Interviewer: The starting design is a nanobody against ribonuclease VapC9 from Archaeoglobus fulgidus.

Target sequence: MEADRGRNNKVRCAVVDTNVLMYVYLNKADVVGQLREFGFSRFLITASVKRELEKLEMSLRGKEKVAARFALKLLEHFEVVETESEGDPSLIEAAEKYGCILITNDKELKRKAKQRGIPVGYLKEDKRVFVELLD

Starting nanobody: QLQLVESGGGLVQAGGSMRLSCAASGSIIDDVMGWHRQAPGKQRELVAAIIDDAAAYDDSVKGRFTISRDNTKNTVYLQMNSLKVEDTAVYYCARIRLFNIEEVDYWGQGTQVTVSS

Here is the predicted structure of the unmutated complex.
């Protein structure tokens, strides 16, 4: 969906799952650029998930290691927020607290976010950002 | 403005080795750097990329080429071993855009590598 930016003055934000950011390298996916086209200009990650990516990166090899380091470099341009929960729940917590869309390819995380009224998006074909319609 | 200057290209027989160097005019310590190549009549393609000390390679060169960097000299290297005729190309040093790997901020002028049979 190529939605307009809306009618209010509020800056739109996105919490982006680090697995999605891995595809920037792995699949040449311009995730941030596409989200900006949808009108999102603030990008958030939780400290918990960033730490998990840092730990994961240490155990990766080859192109997955490069992809993780690329994602960590991208996160230097994200707002890092603290949460009470850790891991995937922290992404939902942050998206709810700050009123952001959650971008993830994890079907269970998407389902949980929608149950809380959090708008969701994902990478279709590991490259194109798709934002689900909100009712 | 970052300037990138490649050196080390030339003529080599198949099975041989060659090392390319890319001198940067400024610090590249925080950058994603890559080597691309363009064979006659083909599109420019990413051959190797490096971020910090992690490297990734195109399948066609994996196990034969090694990308490395020396941050104290602001230099990126490409060691090419077991060269094949199909490795013949102009090789370009590049700084890759952080948000889109298909976009390059700065290109070097290129250095010709010719592998003869």

How does it sit?

Designer: It lies mainly against the target's helices. Numbered sequentially, without an antibody scheme, its CDR1 meets target Phe70 and Lys73, while CDR2 covers target Tyr25 and the helical face from Lys63 to Lys73. CDR3 reaches from target Leu74 and His77 across to Lys28 and Lys127. The structures, and every gain, loss or tie, are computed estimates rather than measurements.

Interviewer: Each round mutates the best design so far, the reference. What happens with Asp52 to Trp in CDR2?

Designer: Predicted affinity falls. Aspartate rests against target Arg69, whereas the tryptophan variant cannot be placed reliably. A bulky, uncharged ring may suit this positive patch poorly.

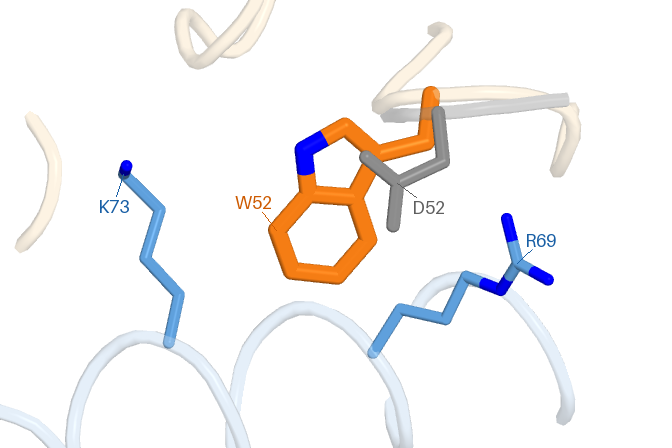
Asp52 to Trp with target Arg69 and Lys73, showing the old side chain in gray, the new in orange and target residues in blue. Throughout, dashed lines are the polar contacts of just the one model drawn; a bond that most other predictions lack is treated as absent in the text.

Interviewer: And its neighbour, Ile51 to Glu?

Designer: Predicted binding is weaker. Isoleucine lies against target Arg69, Phe70 and Lys73, with a backbone hydrogen bond to Arg69. Glutamate leaves the pose uncertain, perhaps because burying a charge there is costly.

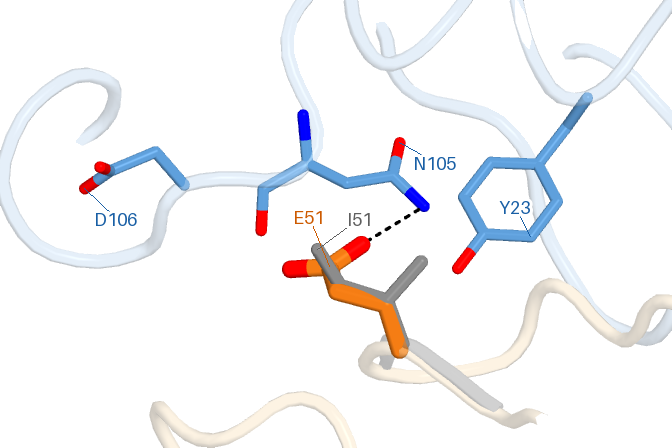
Ile51 to Glu, the old binder overlaid on the new pose, with target Tyr23, Asn105 and Asp106.

Interviewer: What about the binder's Val32 to Pro, in CDR1?

Designer: Predicted affinity rises sharply, and this becomes the reference. Both residues touch target Phe70, while binder Ile51 loses its hydrogen bond and Ala54 its packing with target Arg69. Contacts don't explain the gain, though proline's rigid ring might steady the loop.

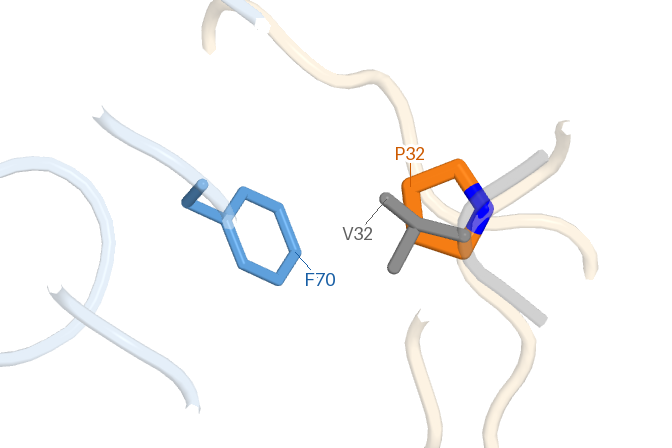
Binder Val32 to Pro with target Phe70.

Interviewer: How does Ala54 to Tyr fare in CDR2?

Designer: The modelled interaction gets much weaker. Alanine sits against target Lys65 and Val66, and no dependable pose emerges with tyrosine. There is probably too little room for a ring.

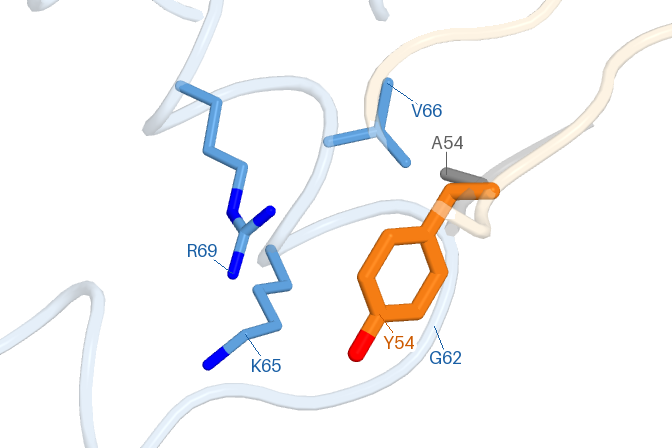
Ala54 to Tyr, the old binder overlaid on the new pose, with target Gly62, Lys65, Val66 and Arg69.

Interviewer: And Ala56 to Asp, in the same loop?

Designer: Predicted binding is stronger, so the mutation is kept. Aspartate retains alanine's contacts with target Tyr25, Lys63 and Val66 and adds a hydrogen bond to Tyr25, a plausible source of the gain. Binder Ile51 and Ala54 also recover their lost contacts with target Arg69.

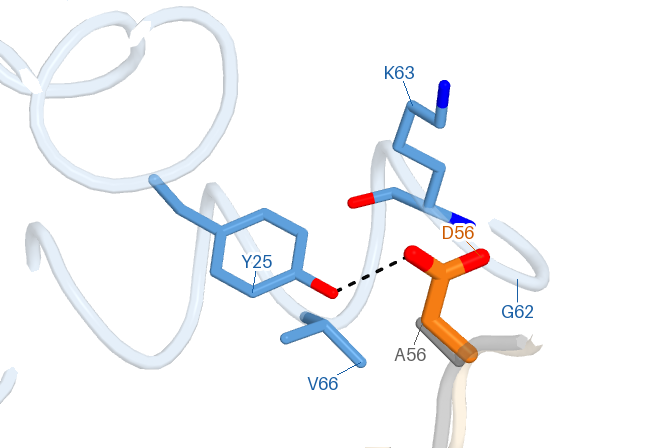
Ala56 to Asp with target Tyr25, Gly62, Lys63 and Val66.

Interviewer: In CDR3, what does Phe99 to Ile do?

Designer: Predicted affinity falls steeply. Phenylalanine spans target Val32, Leu74 and His77. Isoleucine misses Leu74, and binder Ile51, Leu98 and Asn100 lose contacts too, although Ile101 picks up target Val24. Being hydrophobic seems insufficient without the ring's reach.

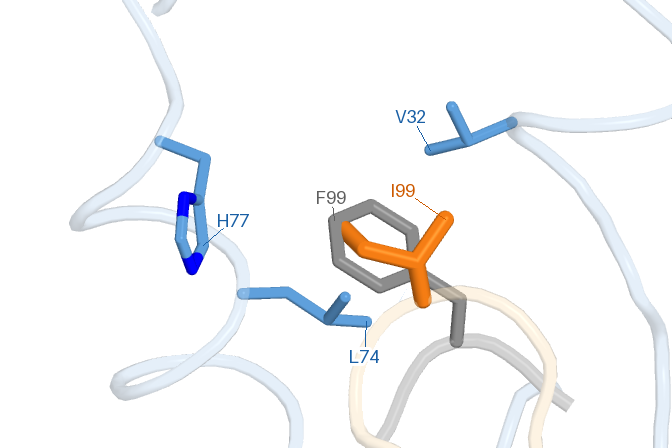
Phe99 to Ile with target Val32, Leu74 and His77.

Interviewer: Back in CDR2, Ala55 to Thr?

Designer: The modelled interaction gets slightly stronger, and threonine is carried forward. Either residue only grazes target Gly62 and Val66, so the contacts offer no clear reason.

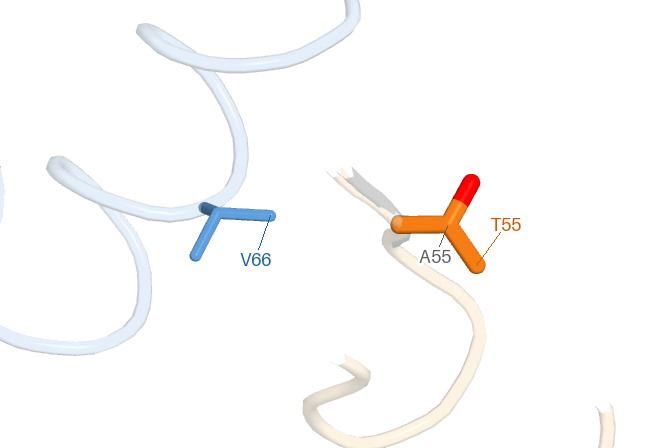
Ala55 to Thr with target Val66.

Interviewer: What comes of Arg97 to Asn in CDR3?

Designer: Predicted affinity rises, giving a new reference. Both side chains merely brush target Phe70, while binder Ala54 gains packing against target Val66. The effect may be indirect, through loop shape or less positive charge near a lysine-rich surface.

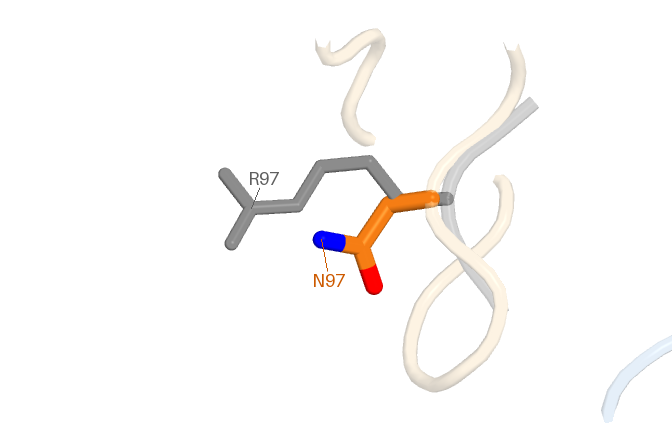
Arg97 to Asn, with no target residue near enough to draw.

Interviewer: And Phe99 to Arg?

Designer: Predicted binding is weaker. Arginine keeps target Val32, touches Gly33 and forms a salt bridge with target Asp30, and binder Asp56 gains one with target Lys63. But arginine leaves target Leu74 and His77 and approaches the positive Arg36. Lost packing and repulsion apparently outweigh the new bridges.

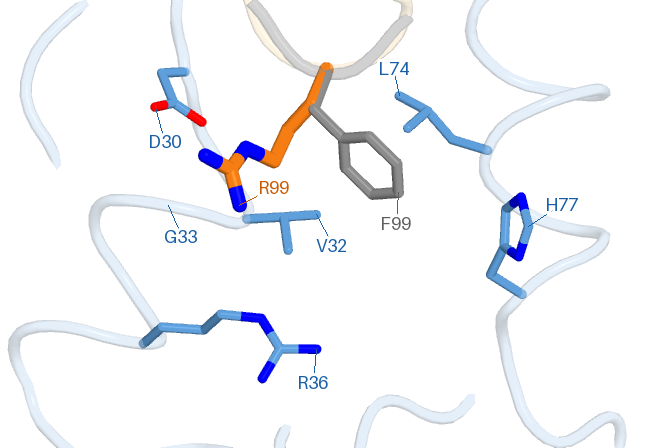
Phe99 to Arg with target Asp30, Val32, Gly33, Arg36, Leu74 and His77.

Interviewer: What about Phe99 to Tyr?

Designer: Predicted affinity is about the same, so phenylalanine stays. Tyrosine loses target His77 but holds target Val32 and Leu74, suggesting that an aromatic ring across those two is what matters.

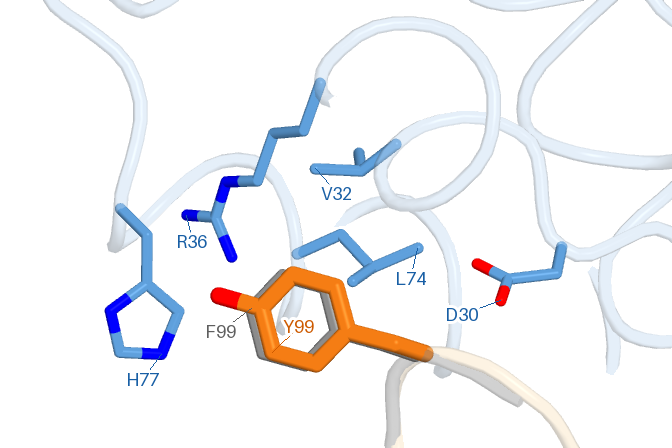
Phe99 to Tyr with target Asp30, Val32, Arg36, Leu74 and His77.

Interviewer: How does the round with binder Asp30 to Thr, in CDR1, go?

Designer: The modelled interaction is essentially unchanged, and the reference stands. Aspartate hardly reaches target Lys73 in the reference, while threonine makes a backbone hydrogen bond to it. Binder Asp52 replaces Ala54 in packing against target Arg69. An extra hydrogen bond need not bring a net gain.

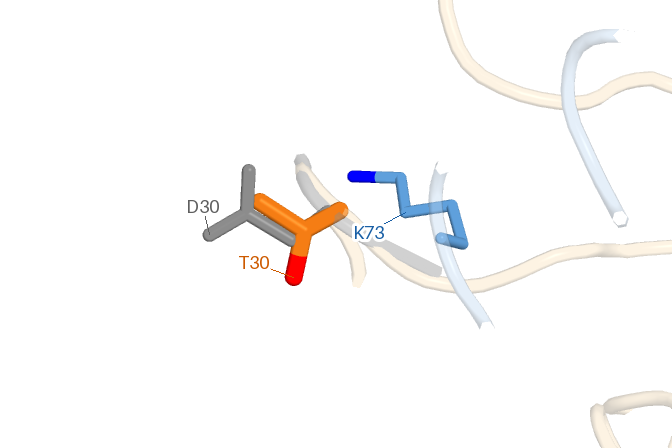
Binder Asp30 to Thr with target Lys73.

Interviewer: And Ile96 to Leu in CDR3?

Designer: Predicted binding holds roughly level, so isoleucine remains. Both isomers lean on target Phe70. Other shifts may cancel out: binder Asn100 gains a hydrogen bond to target Asp30, for instance, while binder Asp56 loses one to target Lys63.

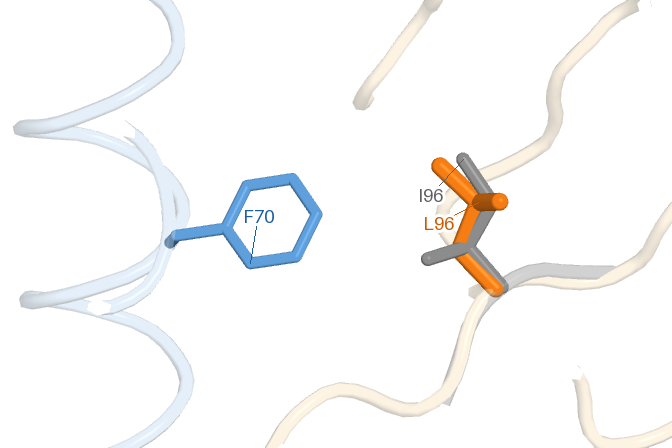
Ile96 to Leu with target Phe70.

Interviewer: What happens on reverting Asp56 to Ala?

Designer: Predicted affinity falls slightly. The reference's aspartate now hydrogen bonds to target Tyr25 and the Lys63 backbone, and touches Gly62. Alanine gives those up but still fits against target Tyr25, Lys63 and Val66, which may limit the cost.

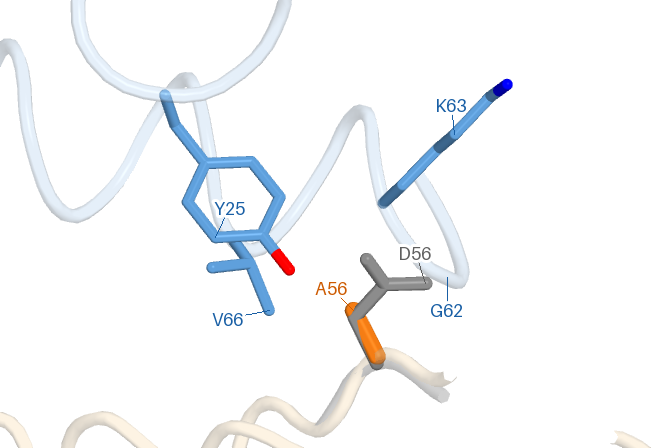
Asp56 to Ala with target Tyr25, Gly62, Lys63 and Val66.

Interviewer: And Asp56 to Ile?

Designer: Predicted binding is far weaker. Isoleucine keeps only packing against target Tyr25, without hydrogen bonds. Its branched bulk seems to shift the binder: packing is lost elsewhere, and binder Asp30 and Asp53 approach the like charges of target Glu76 and Glu57, respectively.

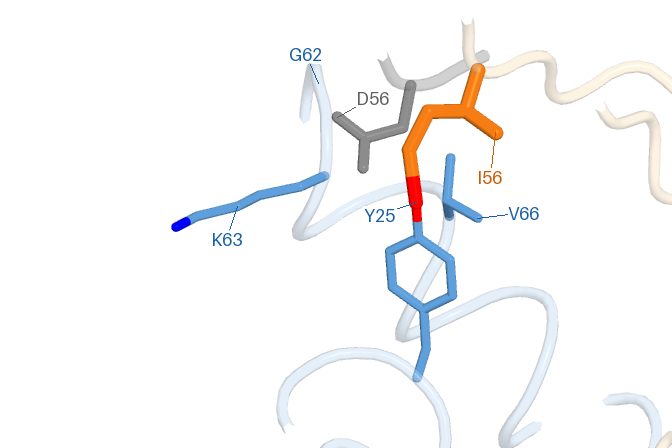
Asp56 to Ile with target Tyr25, Gly62, Lys63 and Val66.

Interviewer: How about Asp56 to Ser?

Designer: The modelled interaction gets weaker. Serine keeps the hydrogen bond to target Tyr25 and contact with Val66, but loses Gly62 and Lys63. Since alanine costs less, fitting against target Lys63 may matter more than that bond alone.

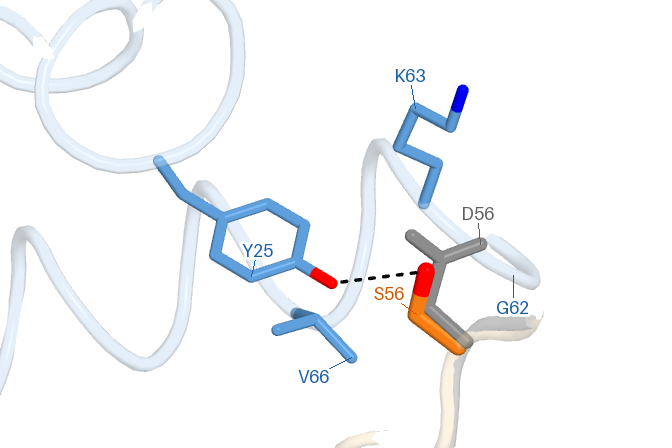
Asp56 to Ser with target Tyr25, Gly62, Lys63 and Val66.

Interviewer: What does Glu102 to Tyr do in CDR3?

Designer: There is a large fall in predicted affinity. Tyrosine still touches target Lys28, but trades glutamate's salt bridge with target Lys127 for packing and a hydrogen bond. Binder Asp56 also loses target Gly62 and its bond to the Lys63 backbone. The lysine pair probably favors a negative partner.

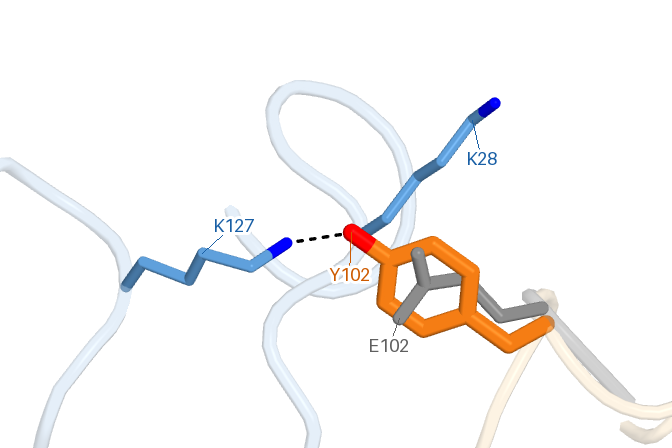
Glu102 to Tyr with target Lys28 and Lys127.

Interviewer: And Asp56 to Glu?

Designer: Predicted binding is much weaker. Glutamate preserves the charge, the hydrogen bond to target Tyr25 and packing with Lys63, yet loses Gly62, Val66 and the Lys63 backbone bond. One extra carbon appears to spoil the fit.

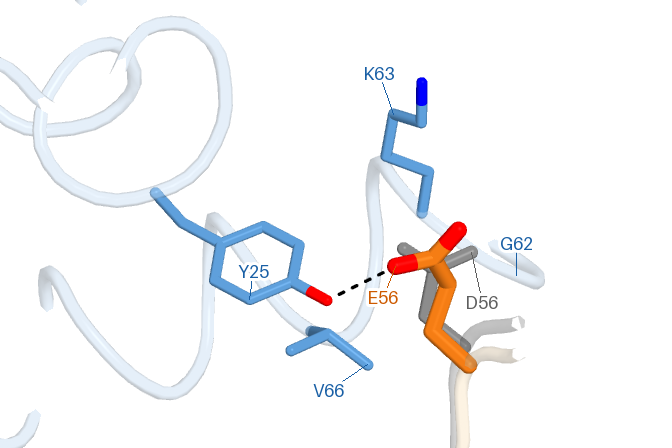
Asp56 to Glu with target Tyr25, Gly62, Lys63 and Val66.

Interviewer: What about Asp52 to Arg?

Designer: Predicted affinity barely moves, and aspartate stays. In the reference it forms salt bridges with target Arg69 and Lys73. Arginine instead pairs with target Glu57 while lying against the like-charged Arg69. That new bridge, with contacts from binder Asp30 and Pro32 to target Lys73, may offset the losses.

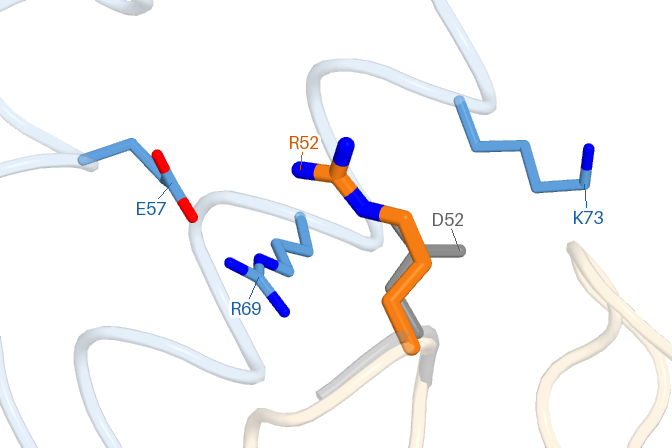
Asp52 to Arg with target Glu57, Arg69 and Lys73.

Interviewer: Which design ranks best overall?

Designer: The one carrying Val32 to Pro, Ala55 to Thr, Ala56 to Asp and Arg97 to Asn. Its predicted binding is far stronger than the start's, and its interface is modelled with confidence.

Final nanobody: QLQLVESGGGLVQAGGSMRLSCAASGSIIDDPMGWHRQAPGKQRELVAAIIDDATDYDDSVKGRFTISRDNTKNTVYLQMNSLKVEDTAVYYCARINLFNIEEVDYWGQGTQVTVSS

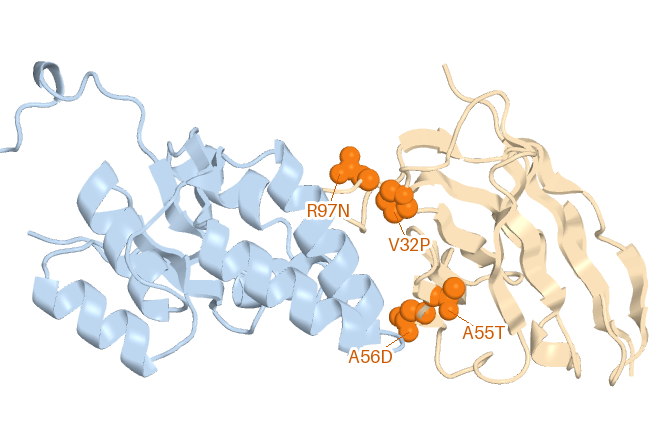
The final complex, with the target pale blue, the binder pale orange and side chains that differ from the start as orange spheres.

Interviewer: So what does this target want from a binder?

Designer: The predictions favor a hydrophobic centre flanked by acidic residues. Binder Pro32, Ile51, Ile96, Leu98 and Ile101 surround target Phe70, with proline much preferred to valine at 32. Binder position 99 does best with phenylalanine or tyrosine across target Val32 and Leu74.

Around that centre, binder Glu102 pairs with target Lys127, and binder Asp52 and Asp53 with target Arg69, although position 52 tolerates arginine. The models favor a small residue at binder 54 and aspartate's length and hydrogen bonding at 56. Asn97 and, slightly, Thr55 help despite little contact.

On the binder, they argue against large rings at 52 and 54, glutamate at 51, isoleucine or arginine at 99, tyrosine at 102, and serine or especially isoleucine or glutamate at 56.